# An Antibody Fv Against the Sulfur Relay Protein TusB/DsrH

A loop lysine, held by two antibody aspartates at once, is the landmark of this site on TusB/DsrH, a sulfur relay protein from Pasteurellaceae. Around it, polar loop residues mingle with exposed hydrophobic side chains.

Target sequence: MLYTLSKAQYDLNELTPILAQITENDALVLWQDGVLLAVKYPQLFTKISHLFILTNDIEARGLSPLFKSITLTEFVKITETFYPQVAL

Starting Fv: VH: QVQLVQSGAEVKKPGSSVKVSCKASGYTFNNYAISWVRQAPGQGLEWMGRILISFGITNYAQKFQGRVTITADKSTSTAYMELSSLRSEDTAVYYCARQPPYYNTDDNEEYWGQGTTVTVSS VL: QSVLTQPPSASGTPGQRVTISCSGSSSILEFYDWNWYQQLPGTAPKLLIYDNNKRPRGVPDRFSGSKSGTSASLAISGLQSEDEADYYCAATPNNGTSEVFGGGIKLTVL

Modelled complex:
């Protein structure tokens, strides 16, 4: 499955159990304001094997996250392999 | 200068446990991961697991899940790997390695310990 | 868990280009990052290639890596006698939560 996070704030009590269900066969993409979570709460994502952060959104916000970033072209390729998509 | 110094060789009996230490120096210990890789005589490399030092979060290879425990002591800059219920096939050289941090950096160098020989025999 | 397969041996002569292959059985490996390690006799492994095709500092540019689907290749151009070693491919999820090694390949320089 492909999970996406696009918001700057989530209820962590609701988010944490959902993230714990992500397996090595799934992917998580942080984009838009969701990239702020990688800076604010990096510990939430340390066990997720396929974690991707959109470069355009990081650079637009002047951030330096702890995780590797991807281009839009790479994001499109990810959506072709990890499905269905769940926007959180 | 980055250096990883491991504890000395060990001879163990089947059914016992071994704990190998890996003392790091020359860098900020908490900023990096430490991984553990073993190599049986005449065999290939086998990844055992890693620890993200800053978070204390571990990942283990499926084969070793339930037998391996990886820990770190930030105050002494030392990582540990403990393997329990030892068998003869656990006879190997055990390496620690400093992995690049999972965050985006320009510097992606790896440094390895000298290896620790563990022999499991009756 | 994925298995990475390497041929057990390869050979070349000084000055030649040698290509060492590695292949995986699982489609998820398309989204893994591939590493290559050199191991000289009696020594710890040394990282040659990370992130499919990148070289750490101090690794000569005659070593190059490539990835195609669930397969990876290490090319060594201008083969030298000191390149005689065991070579391991490895694959890891991009967040580094695991690593799988190939069985290794012994390169002999004739």

Every structure and outcome described here is a computed prediction, and none has been checked by experiment. Numbering runs sequentially along each chain, without an antibody numbering scheme. Antibody residues carry the prefix VH or VL, and residues without one belong to the target.

At the start, CDR-H2 rests on P42, Q43, T46 and K47, while CDR-H3 reaches T46, L66 and F67. CDR-L3 lies along the stretch around S49, and CDR-L1 covers H50, I78, T81 and F82. The landmark lysine, K68, forms salt bridges with VL D33 and VL D51, and K77 pairs with VL E30. Each candidate adds one mutation to the template, the best design so far, and is compared with it.

## VH Y103E

In the model, VH Y103E seems not to matter for binding. The CDR-H3 tyrosine lies against L66 and shares a backbone-to-backbone hydrogen bond with it. Glutamate only grazes that leucine, which suggests that neither interaction contributes much here.

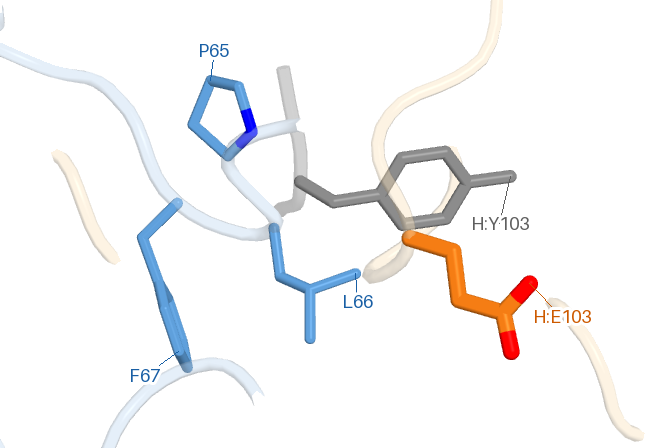
VH Y103E beside target P65, L66 and F67, with the old side chain in gray, the new one in orange and the target residues in blue. These views use one predicted model apiece and draw its polar contacts as dashes; a bond that most other predictions lack is treated as absent in the text.

## VH Y103I

The predicted effect of VH Y103I on binding is essentially null. Isoleucine keeps a nonpolar contact with L66 but gives up the backbone hydrogen bond. Since aromatic, acidic and aliphatic residues fare alike, the position appears permissive. The starting design remains the template.

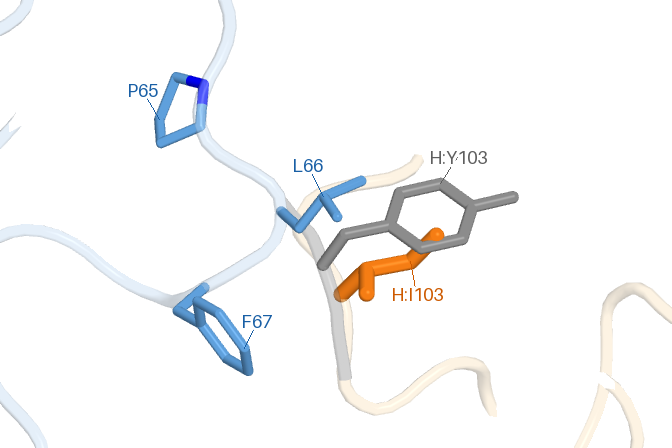
VH Y103I with target P65, L66 and F67.

## VH Y102I

VH Y102I brings no appreciable change in computed binding. This CDR-H3 tyrosine spans T46, L66 and F67, whereas the shorter isoleucine only just reaches L66. The salt bridge from VL D51 to K68 also disappears. The contacts do not explain why these losses cost so little, and the mutation is not kept.

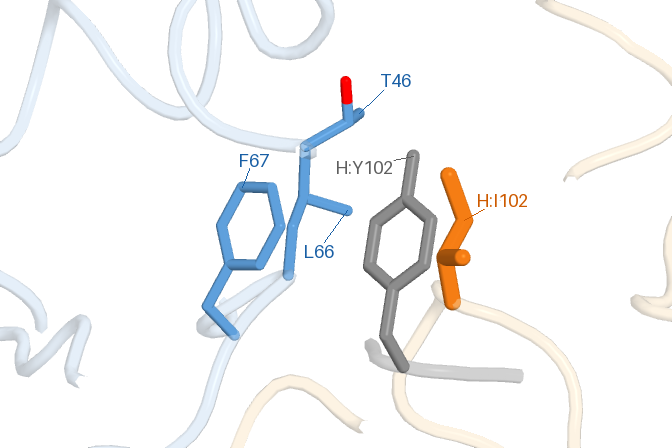
VH Y102I near target T46, L66 and F67.

## VH I57T

For complex formation, the predicted consequence of VH I57T is a large gain. In CDR-H2, isoleucine rests against the loop residues T46 and K47. Threonine preserves both contacts and adds a hydrogen bond to T46, although VH Y102 loses touch with F67.

Both side chains branch at the beta carbon, so threonine can fill a similar space while offering a hydroxyl. That polar match with the loop is the likely source of the gain. This candidate becomes the template.

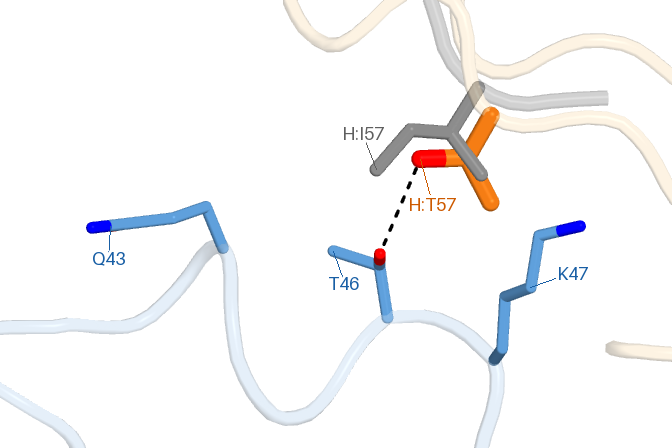
VH I57T with target Q43, T46 and K47.

## VL T97S

Adding VL T97S is expected to weaken binding. The CDR-L3 threonine hydrogen-bonds to S49 and fits against both K47 and S49. Serine, one methyl group smaller, retains only the hydrogen bond. Elsewhere, VL N95 loses its bond to the F45 backbone, while the VH T58 backbone gains one to K47. The methyl probably helps seat the loop, and threonine stays.

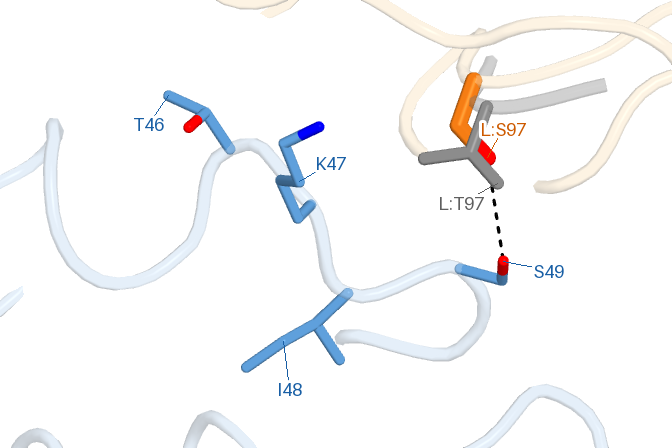
VL T97S alongside target T46, K47, I48 and S49.

## VH Y103E

Predicted affinity stays about the same when VH Y103E is made on the template carrying VH T57. Here the tyrosine merely brushes L66 and K68. Glutamate makes no lasting contact with the target, and the neighboring VH Y102 picks up L66. There is apparently little to lose, and the template stands.

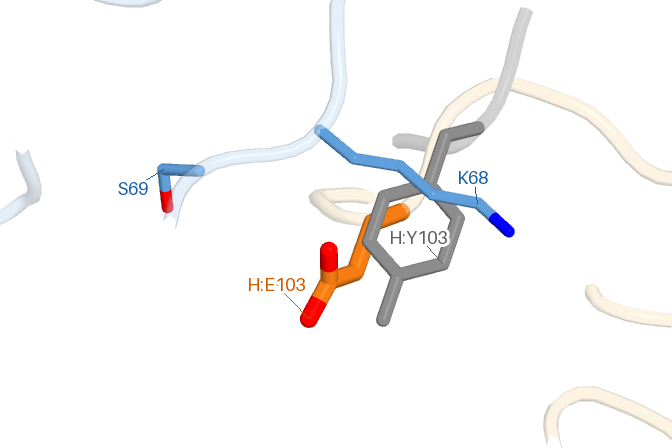
VH Y103E with target K68 and S69.

## VL N94F

VL N94F seems to make little difference to modelled binding. The CDR-L3 asparagine hydrogen-bonds to the backbone of L51 and touches F52. Phenylalanine cannot form that bond, but spreads across F52, K68 and I70.

VH Y102 also gains contact with L66, and VL F31 with F52, while VL N95 loses its backbone-to-backbone bond with S49. The added packing may simply offset the lost hydrogen bonds. The mutation is set aside.

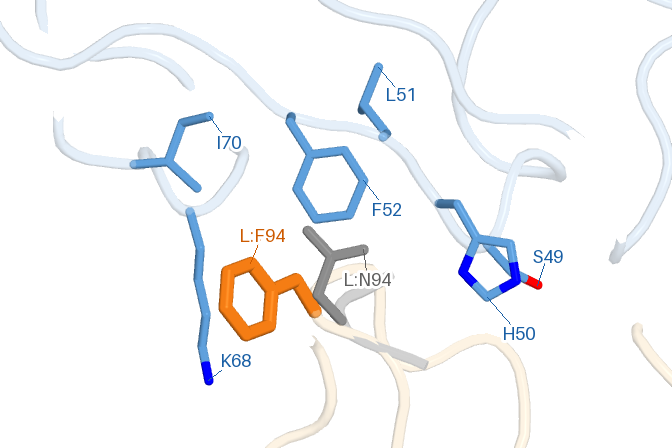
VL N94F among target L51, F52, K68 and I70.

## VL N94Y

The computed effect of VL N94Y on binding is favorable. Like phenylalanine, tyrosine trades the bond to the L51 backbone for broader contact with F52, K68 and I70, so an aromatic ring alone cannot account for the result. Its hydroxyl may suit a partly exposed position near a lysine, but no new hydrogen bond appears, and the contacts leave the reason open. VL Y94 joins VH T57 in the template.

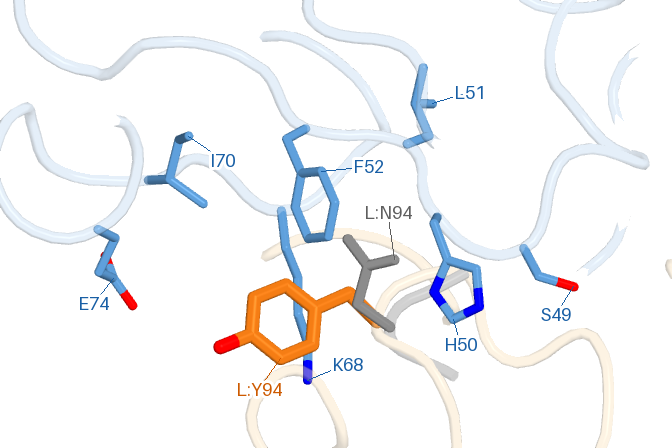
VL N94Y among target L51, F52, K68, I70 and E74.

## VH T58Q

VH T58Q yields no real change in predicted binding. Both threonine and glutamine make only glancing contact with K47 from this CDR-H2 position. The adjacent VH T57 loses its packing against T46 and K47, a hint that its hydrogen bond may matter more than its close fit. The template keeps VH T58.

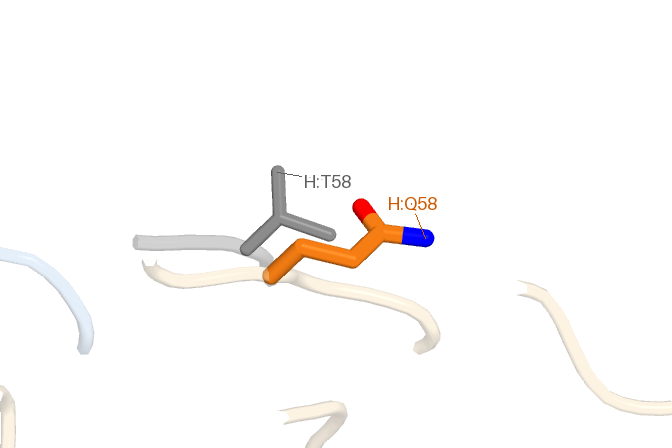
VH T58Q, with no target residue near enough to be drawn.

## VL F31W

For modelled complex formation, VL F31W makes essentially no difference. The CDR-L1 phenylalanine covers a largely hydrophobic patch formed by F52, K77, I78, T81 and F82. Tryptophan covers the same residues, reaches E74 and hydrogen-bonds to T81, but VL Y94 loses contact with I70. The patch seems to accept the larger ring without rewarding it, and phenylalanine is retained.

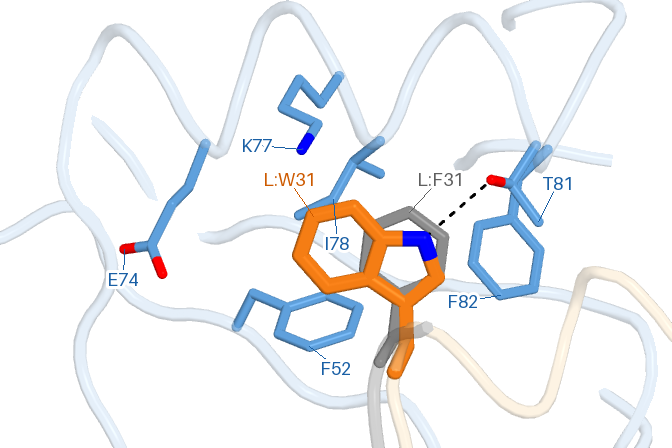
VL F31W with target F52, E74, K77, I78, T81 and F82.

## VH F55M

Adding VH F55M is expected to leave binding much as it is. From CDR-H2, phenylalanine touches the helical residues P42 and Q43 as well as T46 and L66. Methionine keeps only the first two. A flexible nonpolar chain appears to be enough here, though it offers no advantage and is not adopted.

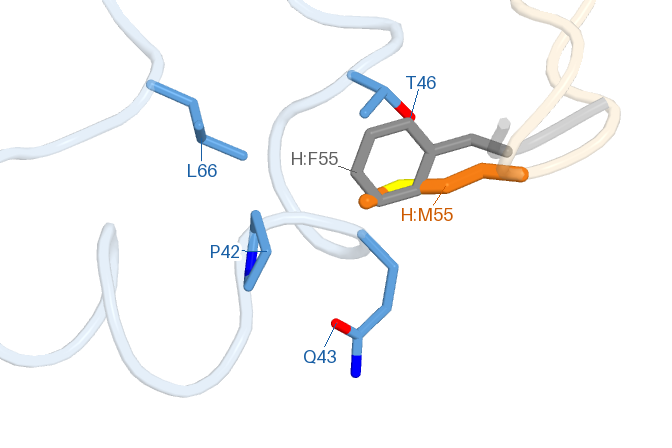
VH F55M beside target P42, Q43, T46 and L66.

## VL P93Q

Predicted affinity for the VL P93Q candidate falls steeply. Proline sits against S49, whereas glutamine leaves that contact and hydrogen-bonds to H50. Two residues along, VL N95 loses its bonds to the backbones of F45 and I48, together with its packing against S49.

Proline restricts the backbone and plausibly holds CDR-L3 in a shape that presents its neighbors to the target. One new hydrogen bond seems a poor exchange for that support, and proline stays.

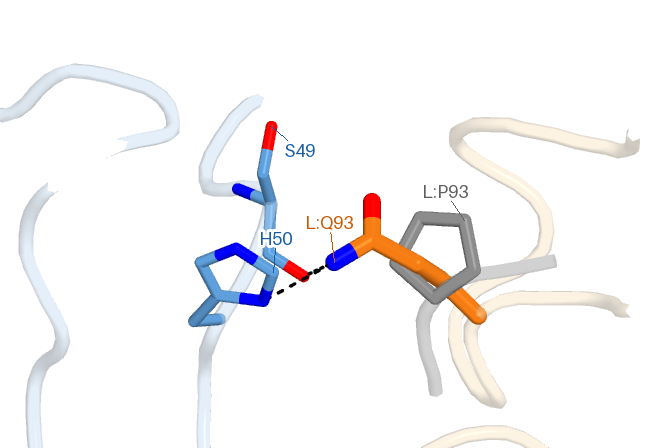
VL P93Q with target S49 and H50.

## VH F55W

VH F55W appears to have little bearing on computed binding. Tryptophan maintains the contacts with P42, Q43 and T46 but not the one with L66. Together with the methionine result, this suggests a surface that accepts nonpolar side chains of several shapes. The template is unchanged.

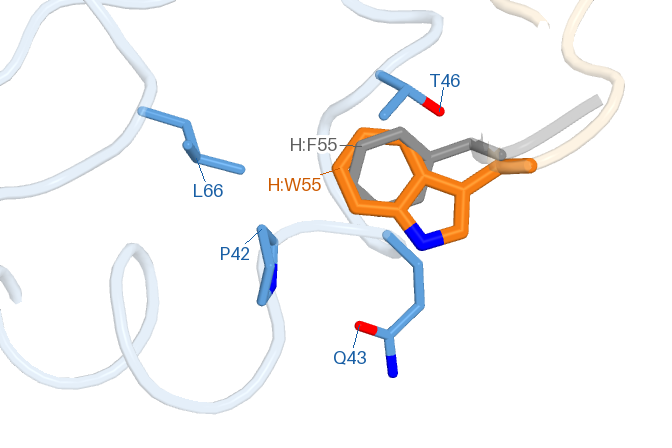
VH F55W beside target P42, Q43, T46 and L66.

## VL N95Y

VL N95Y has a favorable effect on predicted binding. The CDR-L3 asparagine hydrogen-bonds to the backbones of F45 and I48 and touches S49, L51 and F67. Tyrosine stays against L51 and F67 and bonds instead to the backbone of K68. Its ring probably suits those hydrophobic residues better than an amide does.

The wider interface adjusts too, and may share in the gain. VH N59 acquires a bond to the K47 backbone, and VH Y102 settles against P42 and T46. Meanwhile VL F31 parts from F82, VL P93 from S49, and VL Y94 from I70. The mutation is carried into the template.

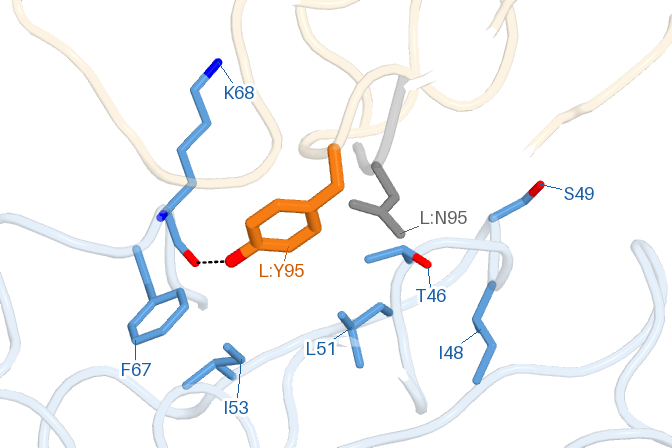
VL N95Y among target I48, S49, L51, F67 and K68.

## VL Y32H

VL Y32H gives a worse binder in the model. The CDR-L1 tyrosine both leans on H50 and hydrogen-bonds to it, while histidine scarcely touches it, probably for lack of reach.

Contacts also shift in CDR-H3, where VH Y102 exchanges P42 and T46 for L66, and VH N104 loses its backbone bond with L66. New contacts from VH Y103 to K68 and from VL I28 to N25 apparently do not compensate. Tyrosine is kept.

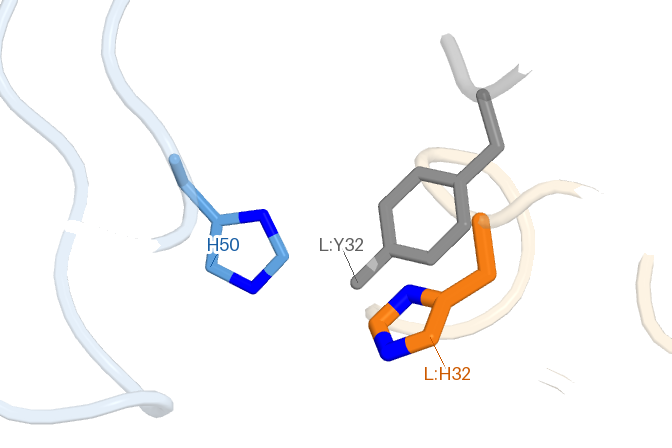
VL Y32H with target H50.

## VL F31E

The predicted consequence of VL F31E is a large loss in complex formation. In this template, phenylalanine lies against F52, E74, K77 and I78. Glutamate abandons them for T81 and F82. The likely cost is that it uncovers a hydrophobic patch and brings a negative charge toward E74.

Across the interface, VH Y102 lets go of P42, and VH N104 no longer presses against L66 and F67. The decline comes despite new contacts from VL I28 to N25, VL P93 to S49, and VL Y95 to the L51 backbone. The mutation is discarded.

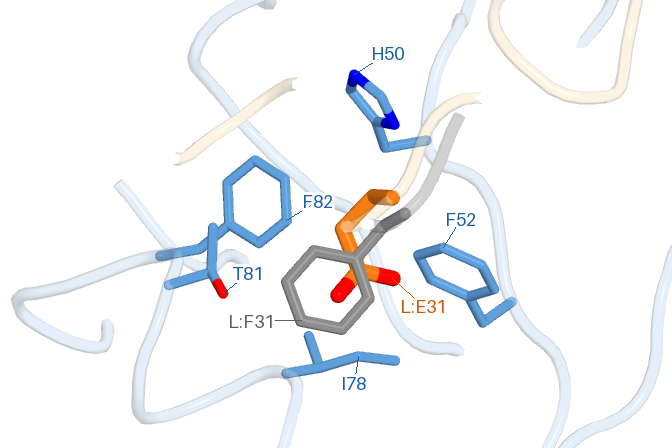
VL F31E, with the old binder laid onto the new pose, near target H50, F52, I78, T81 and F82.

## The resulting design

The best design is VH I57T + VL N94Y + VL N95Y. It is predicted to bind far better than the starting Fv, and its interface is modelled with confidence.

Final Fv: VH: QVQLVQSGAEVKKPGSSVKVSCKASGYTFNNYAISWVRQAPGQGLEWMGRILISFGTTNYAQKFQGRVTITADKSTSTAYMELSSLRSEDTAVYYCARQPPYYNTDDNEEYWGQGTTVTVSS VL: QSVLTQPPSASGTPGQRVTISCSGSSSILEFYDWNWYQQLPGTAPKLLIYDNNKRPRGVPDRFSGSKSGTSASLAISGLQSEDEADYYCAATPYYGTSEVFGGGIKLTVL

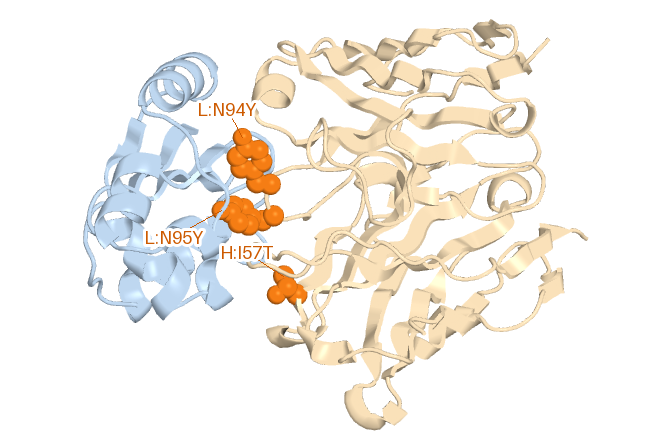
The whole final complex, with the target in pale blue, the binder in pale orange and the side chains of VH I57T + VL N94Y + VL N95Y as orange spheres.

## What the target asks of a binder

At the T46 and K47 loop, the predictions favor a small side chain that can both pack and hydrogen-bond, as threonine does at VH 57. They likewise prefer threonine to serine at VL 97, beside S49. Tyrosine is favored at VL 94 against K68, where phenylalanine brings no gain, at VL 95 against L51 and F67, and at VL 32 against H50. The patch around F52 and I78 is best served by an aromatic residue at VL 31, either phenylalanine or tryptophan. Salt bridges to K68 and K77 persist in the final model, although no mutation tests them directly.

VH 55, 58, 102 and 103 tolerate the substitutions tried, with no predicted benefit. The changes most worth avoiding are an acidic residue at VL 31 and the exchange of VL P93 for glutamine, followed by shorter side chains at VL 32 and VL 97. Overall, the predictions favor polar groups that come with good packing and leave the antibody loops well supported.